The binder covers a mostly helical patch on a DUF2513 domain-containing protein from Gammaproteobacteria. Near the start of the target chain, a basic loop runs into a helix bearing a tryptophan and side chains of both charges. Alongside lie an alanine-rich helical stretch from the other end of the chain and a short loop containing proline and glycine.

The target sequence is: MKRDWGLIRDLLEHLESLGFGQHWEARELPGHCREAVAYHLQLLNQAQLLCGSVQHSWTGQEQWVVHHLTLAGHDLLDRLRQESAAAAVPVRKSA

The binder, an antibody Fv, starts as: VH: EVQLVQSGAEVKKPGSSVKVSCKASGYTFIDYEISWVRQAPGQGLEWMGEIDIEDGTTYYAQKFQGRVTITADESTSTAYMELSSLRSEDTAVYYCARPTVSDRMFAYWGQGTLVTVSS VL: NFMLTQPHSVSESPGKTVTISCTRSSGSIGSGLVQWYQQRPGSAPTTVIYRNNKRPSGVPDRFSGSIDSSSNSASLTISGLKTEDEADYYCQSYDSSLSATVFGGGTKLTVL

Folding the sequences together gives this model.
């Protein structure tokens, strides 16, 4: 499964939207299945971009529970926003 | 500044192939994908496919699967699109474009390459 | 892949408001980001809206974008129409499951 930067940004934005003391019990996102979400949460966690853990249900099912972004997670989201803003600036139209 | 410079116009006969080049500059070539989009005269934009330069993975629109081949040469920072078994309906302007990483927005376009297929 | 359907043409007078629709055939419009492009004859497209409702620097604030889950569509709205807005307009989204870009069929805007 390849990195999906659109999903990474969606995850970072979702986690940024959490209020203080809230958490997210991970599930699918629009356009992304649970397996893709779980894989990308694992990548983000291994890169120290979020604070979260895997919990096991009474049936043994694994589920990510995410509490917040780290500072590095916020910095990555800021860089992605800046890339979009810079790329959206048209080449000068006047001549 | 990001630039995509394409090869010149071509006139082709039905049944032949065309290979259009797209030379990129002003950024790290392997960090971004290159997409190919065509536009027949008086018609809309039609996505043909793309290449992930870093690992060489290609994705093709179903309509072009089997006729289009997209490649890249890292040493020259150049992407290529080859369309085979040309028909008169393939007469179009062919663009390369670079999507943004997270938005898939096409902010940077080549100047376009007119390919004319006539008998 | 899903399809994006746009009206073939729209027209309106200078100073008025026009809305160009972009309807997604399957799956939710909210499952992918929608971009809008303006294209004048002989030129490559230029972005006027990205990420559903954001304007690039240099695009006038009379251009706006929205999505509507009930009609499963996106909209480009241009208020205070000017003659220079006469162009072709395309919506675009991305299907992450197929790693495929989808363009709408395009809309010719005429400013009468």
């Amino acid at each position: 499964m390849k990195r999906d930067w659109g999903l990474i940004r969606d995850l970072l934005e979702h986690l940024e939207s959490l209020g203080f003391g809230q958490h997210w019990e991970a599930r699918e996102l629009p356009g992304h299945c649970r397996e893709a979400v779980a894989y990308h949460l694992q990548l983000l966690n291994q890169a120290q971009l979020l604070c979260g853990s895997v919990q096991h249900s009474w049936t043994g099912q694994e589920q990510w529970v995410v509490h917040h972004l780290t500072l590095a997670g916020h910095d990555l989201l800021d860089r992605l926003r800046q890339e979009s803003a810079a790329a959206a600036v048209p080449v000068r139209k006047s001549a | 500044e990001v630039q995509l410079v394409q090869s010149g116009a071509e006139v082709k006969k039905p049944g032949s192939s065309v290979k259009v080049s797209c030379k990129a500059s002003g950024y790290t070539f392997i960090d971004y994908e290159i997409s190919w989009v065509r536009q027949a005269p008086g018609q809309g934009l039609e996505w043909m496919g793309e290449i992930d330069i870093e690992d060489g993975t290609t994705y093709y629109a179903q309509k072009f699967q089997g006729r289009v081949t997209i490649t890249a040469d890292e040493s020259t920072s150049t992407a290529y699109m080859e369309l085979s078994s040309l028909r008169s309906e393939d007469t179009a302007v062919y663009y390369c474009a670079r999507p943004t990483v997270s938005d898939r927005m096409f902010a940077y376009w080549g100047q376009g390459t007119l390919v004319t297929v006539s008998s | 892949n899903f399809m994006l359907t746009q009206p073939h043409s729209v027209s309106e007078s200078p100073g008025k408001t026009v809305t160009i629709s972009c309807t997604r055939s399957s799956g939710s419009i909210g499952s992918g980001l929608v971009q809008w492009y303006q294209q004048r004859p002989g030129s490559a497209p230029t972005t006027v809206i990205y990420r559903n409702n954001k304007r690039p620097s240099g695009v006038p604030d009379r251009f706006s974008g929205s999505i509507d889950s009930s009609s499963n569509s996106a909209s480009l709205t241009i208020s205070g129409l000017k003659t220079e807005d006469e162009a072709d307009y395309y919506c675009q989204s991305y299907d992450s499951s197929l790693s495929a870009t989808v363009f709408g069929g395009g809309t010719k805007l005429t400013v009468l």

All structures and outcomes here are computed, and none rests on a binding measurement. Numbering runs sequentially along each chain. Binder residues are marked heavy or light, and unmarked residues belong to the target.

At the start, heavy CDR-H3 lies across W5, R9, E83, S84, A87 and A88. In CDR-H2, heavy E54 and heavy D55 form salt bridges with R3 and K2, respectively, while the light chain reaches R9, E13, S84 and A88. Each trial alters the working design, the best variant so far, and is judged against it.

Trial 1 makes heavy M105→Y in CDR-H3, where the methionine rests against A87 and A88. By the model, binding is about as likely as before, and methionine stays. The tyrosine lies against S84 and hydrogen-bonds to its backbone. The pose shifts, adding polar contacts elsewhere but drawing light Y50 and light P56 away from A88, so gains and losses may cancel.

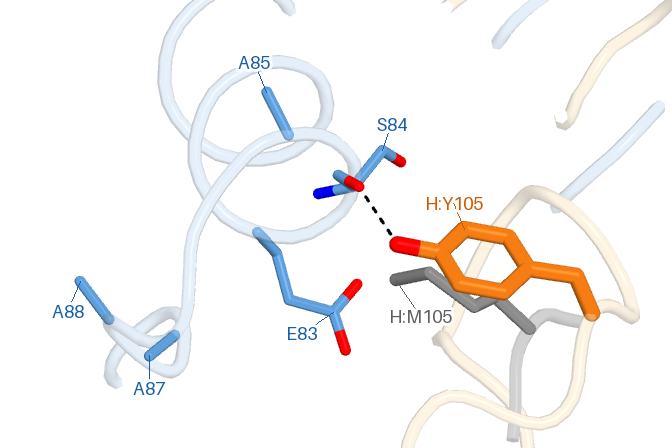
Heavy M105→Y is shown near E83, S84, A85, A87 and A88, with the old side chain gray, the new one orange and target residues blue. In every panel, a dashed line is a polar contact in that particular model; only those that persist from model to model count as bonds in the text.

Trial 2, heavy T100→H, replaces a CDR-H3 threonine that sits against E83. The model finds this variant far less likely to bind, and it is set aside. No reliable pose emerges, so the histidine's contacts are unknown. Its ring may be too bulky for the space between the loop and the target helix.

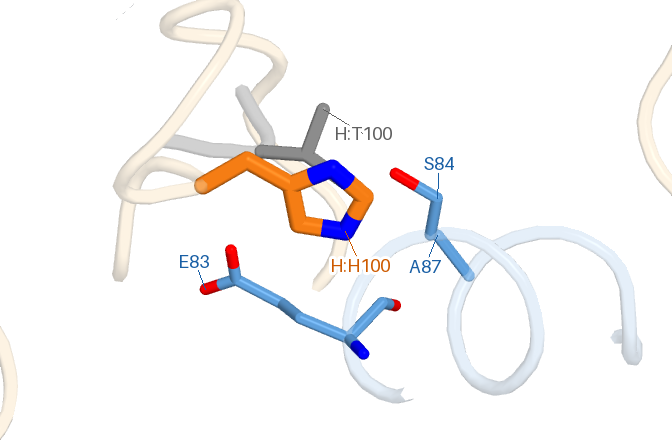
Heavy T100→H is shown with E83, S84 and A87.

Trial 3 changes the neighboring residue with heavy V101→L. The valine touches W5 and E83, and its backbone hydrogen-bonds to E83. Binding is predicted to be more likely, and the mutation enters the working design. Leucine retains the W5 contact and the backbone bond, though not the packing against E83, while heavy R98 gains a salt bridge to E83. The longer nonpolar side chain may fit the tryptophan better and let the loop settle.

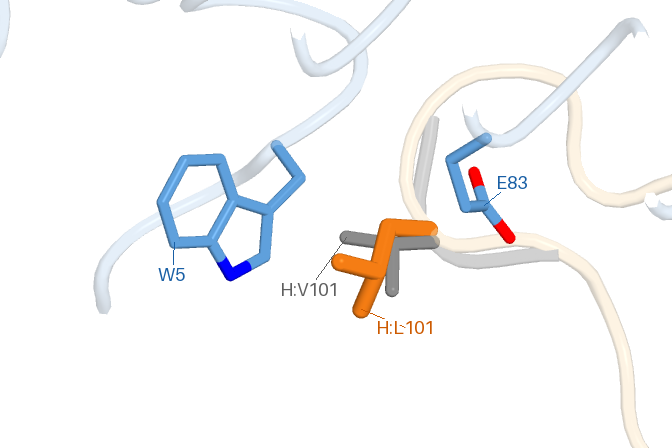
Heavy V101→L appears beside W5 and E83.

Trial 4, heavy D103→E, lengthens a CDR-H3 acid that forms a salt bridge with R9 and a hydrogen bond with S84. The variant is far more likely to bind, by the model, and is carried forward. Glutamate keeps the same partners, and heavy L101 now also rests against E83. The extra methylene plausibly lets the carboxylate reach its partners with less strain, although the contacts alone do not explain so large an effect.

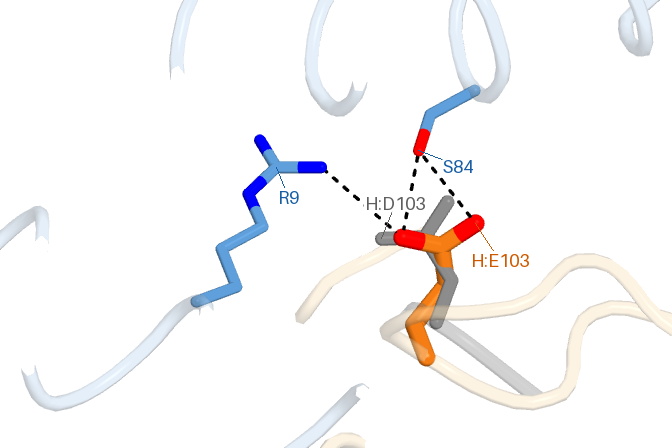
Heavy D103→E is drawn with R9 and S84.

Trial 5 makes light R51→Q in CDR-L2. The arginine pairs with E13 but also lies against the like-charged R9. Predicted binding becomes far less likely, so arginine remains. Glutamine hydrogen-bonds to S84 but loses the salt bridge, and the contacts of heavy L101 with E83 and heavy M105 with S84 disappear. Light K54 also comes close to R9. The attraction to E13 seems worth more than any relief from separating the arginines.

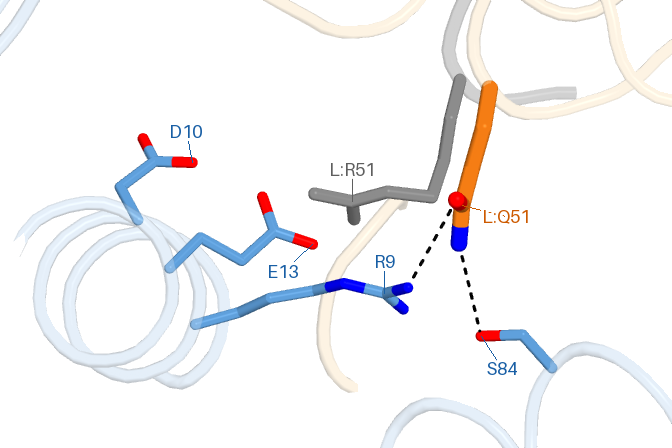
Light R51→Q is shown among R9, D10, E13 and S84.

Trial 6, heavy T57→Y, alters a CDR-H2 residue that only grazes K2. The model sees essentially no change in the likelihood of binding, and threonine is retained. Tyrosine makes equally marginal contact with K2, which suggests that its ring finds little to engage at this edge.

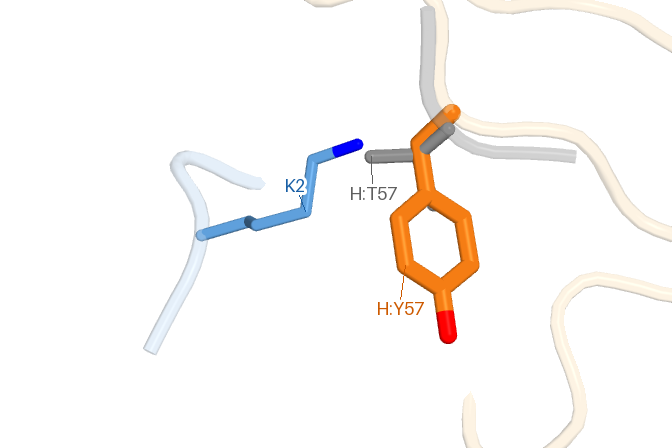
Heavy T57→Y appears near K2.

Trial 7 combines heavy L101→N with light S96→Q in CDR-L3. The leucine contacts W5 and E83, and the serine hydrogen-bonds to the backbone of G31. Together the mutations leave the design far less likely to bind, by the model, and neither is kept. Asparagine still touches W5, but the backbone bond to E83 is gone, as is the packing of heavy T100 against it. Glutamine merely brushes D4, G31 and H32. A polar amide is probably a poor partner for the tryptophan, but either mutation could account for the loss.

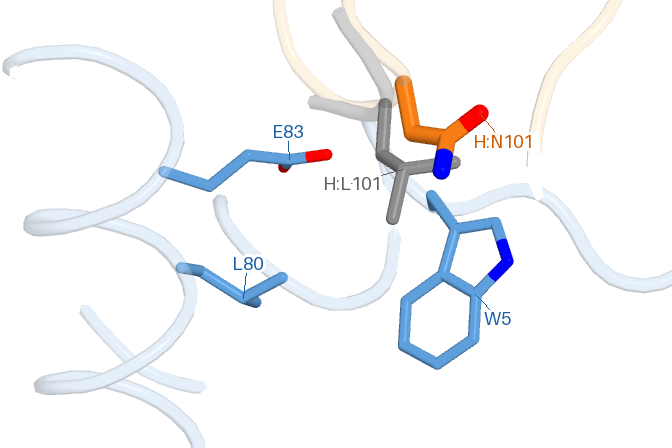
Heavy L101→N is drawn with W5, L80 and E83.

Trial 8 pairs light G30→T and light L33→Y, both in CDR-L1. The glycine scarcely reaches P30, and the leucine has no lasting contact with the target. The model rates this variant more likely to bind, and both mutations join the working design. Threonine remains at the fringe of P30, whereas tyrosine lies against D10 and hydrogen-bonds to it. A hydroxyl reaching the carboxylate is the more evident explanation, though neither mutation is tested alone.

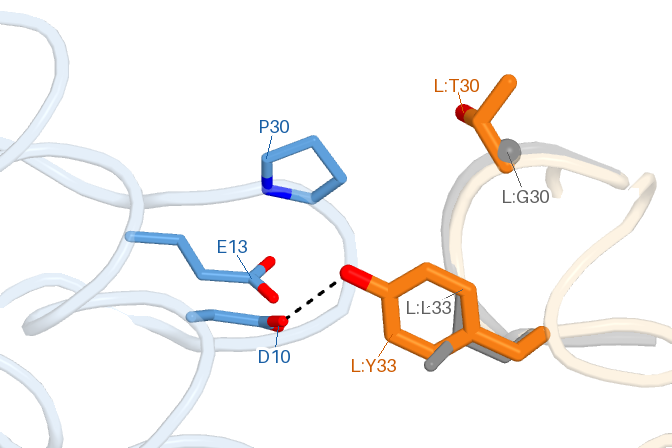
Light L33→Y and light G30→T are shown with D10, E13 and P30.

Trial 9, heavy L101→G, removes the side chain that lies against W5 and E83. Binding is far less likely in the prediction, and leucine stays. The model cannot place this variant with confidence. Glycine offers the tryptophan no side chain to pack against, and its flexibility may also loosen the loop.

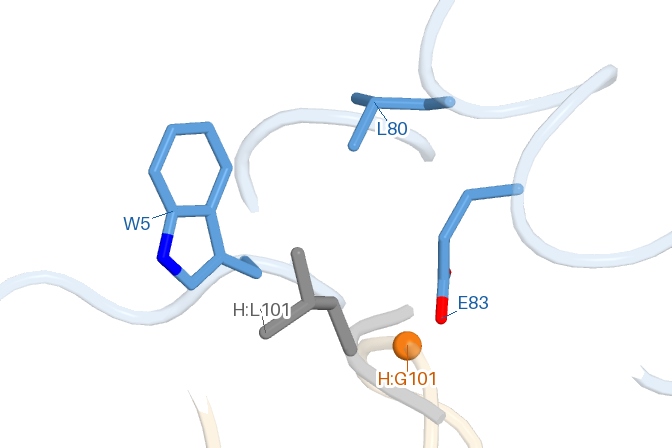
Heavy L101→G is laid onto the earlier design's pose, with W5, L80 and E83.

Trial 10 makes light P56→F in CDR-L2, where proline touches A88. This variant is less likely to bind, by the model, and is dropped. Phenylalanine spreads across A88, V89 and P90, and light S57 gains a backbone hydrogen bond to A88. However, heavy M105 and light Y50 both leave S84. Contact with the target's tail seems to come at the expense of more useful packing on the helix.

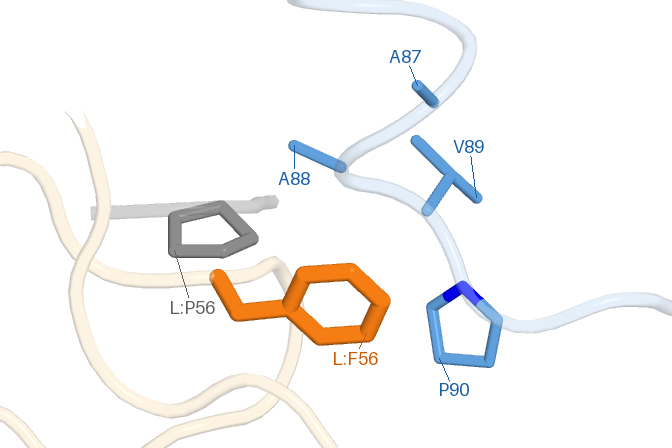
Light P56→F appears beside A87, A88, V89 and P90.

Trial 11, heavy T100→L, returns to the threonine that rests on E83. The computed likelihood of binding falls steeply, and the working design is unchanged. Leucine touches E83, S84 and A87, but heavy L101 loses its packing on E83. Heavy S102 gives up its hydrogen bonds to R9 and S84 and lies against W5 and L80. Taken with the histidine result, this suggests that a larger side chain here displaces the loop.

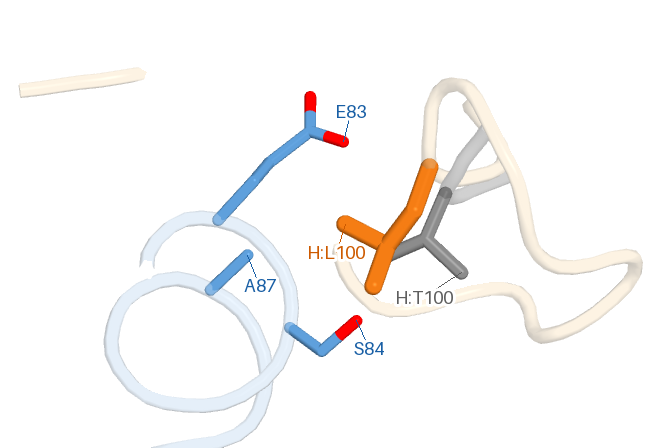
Heavy T100→L is drawn with E83, S84 and A87.

Trial 12 makes heavy T57→Q at the threonine on the fringe of K2. By the model, the variant is about as likely to bind as the working design, and it is not adopted. Glutamine, like tyrosine, only skims K2, consistent with a position that contributes little.

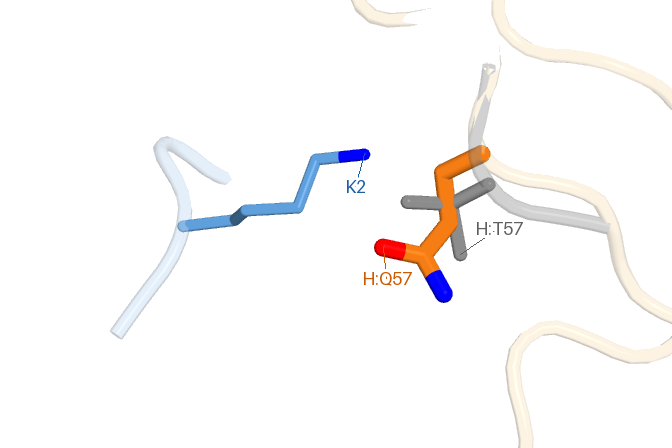
Heavy T57→Q is shown near K2.

Trial 13, light S31→V, changes a CDR-L1 serine in faint contact with P30 and G31. The predicted chance of binding holds roughly steady, and serine stays. Valine does settle against both residues, but this small peripheral contact apparently adds little.

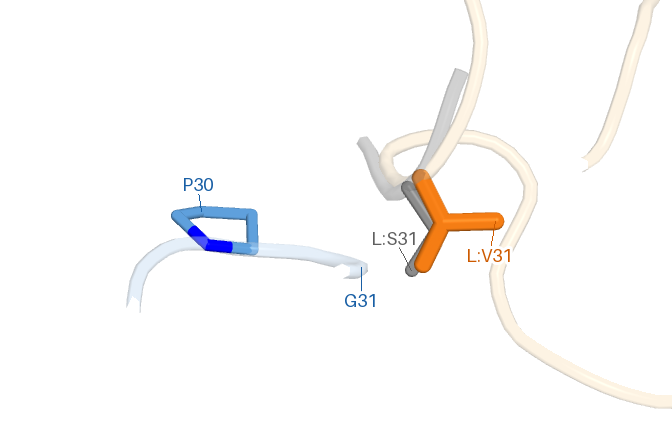
Light S31→V appears with P30 and G31.

Trial 14 combines heavy Y32→T in CDR-H1 with light Y33→R. The heavy tyrosine rests against E83, and the light one hydrogen-bonds to D10. The model judges binding less likely, so both tyrosines remain. Threonine makes no stable contact, while arginine forms salt bridges with D10 and E13. Heavy F29 and heavy I30 gain packing, but heavy D52, heavy E54 and heavy D55 lose their salt bridges to K2 and R3. Those losses may outweigh the new pairings, and they cannot be assigned to either mutation alone.

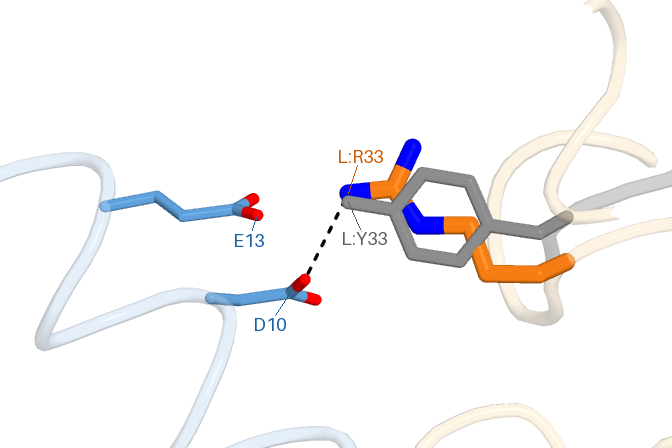
Light Y33→R is drawn with D10 and E13.

Trial 15, light S31→L, places a larger nonpolar residue where serine grazes P30 and G31. Binding is about equally likely, by the model, and the mutation is not carried forward. Leucine hardly engages either residue, again suggesting that this edge is indifferent to added nonpolar bulk.

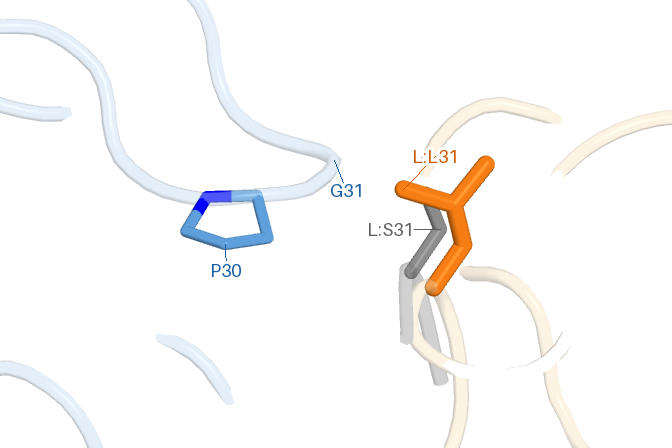
Light S31→L is shown beside P30 and G31.

The best design in the series carries heavy V101→L, heavy D103→E, light G30→T and light L33→Y. By the model it is far more likely to bind than the start, and its interface is predicted with confidence.

Its sequence is: VH: EVQLVQSGAEVKKPGSSVKVSCKASGYTFIDYEISWVRQAPGQGLEWMGEIDIEDGTTYYAQKFQGRVTITADESTSTAYMELSSLRSEDTAVYYCARPTLSERMFAYWGQGTLVTVSS VL: NFMLTQPHSVSESPGKTVTISCTRSSGSITSGYVQWYQQRPGSAPTTVIYRNNKRPSGVPDRFSGSIDSSSNSASLTISGLKTEDEADYYCQSYDSSLSATVFGGGTKLTVL

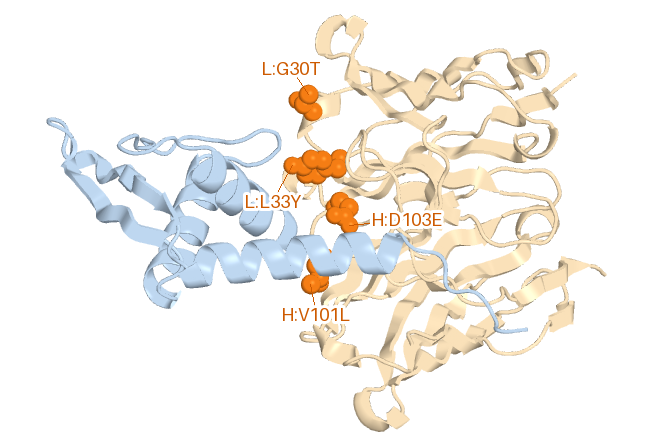
The whole final complex is shown with the target pale blue, the binder pale orange and the side chains that differ from the start as orange spheres.

Against this target, the predictions favor a closely fitted CDR-H3. That means a compact threonine at heavy 100 beside E83, a nonpolar leucine at heavy 101 against W5, and glutamate over aspartate at heavy 103 to reach R9 and S84. In the favored pose, heavy S102 hydrogen-bonds to that same pair, heavy R98 pairs with E83, and heavy M105 and light Y50 cover the helix around S84.

Around this center, the predictions favor complementary polar groups: arginine at light 51 for D10 and E13, the CDR-H2 acids for K2 and R3, and probably tyrosine at light 33 for D10. Heavy 57 and light 31 tolerate the substitutions tried without benefiting from them. The predictions disfavor bulk at heavy 100, glycine and possibly a polar side chain at heavy 101, and loss of the charge at light 51. They also disfavor new contacts that cost the packing on S84 or the salt bridges to K2 and R3.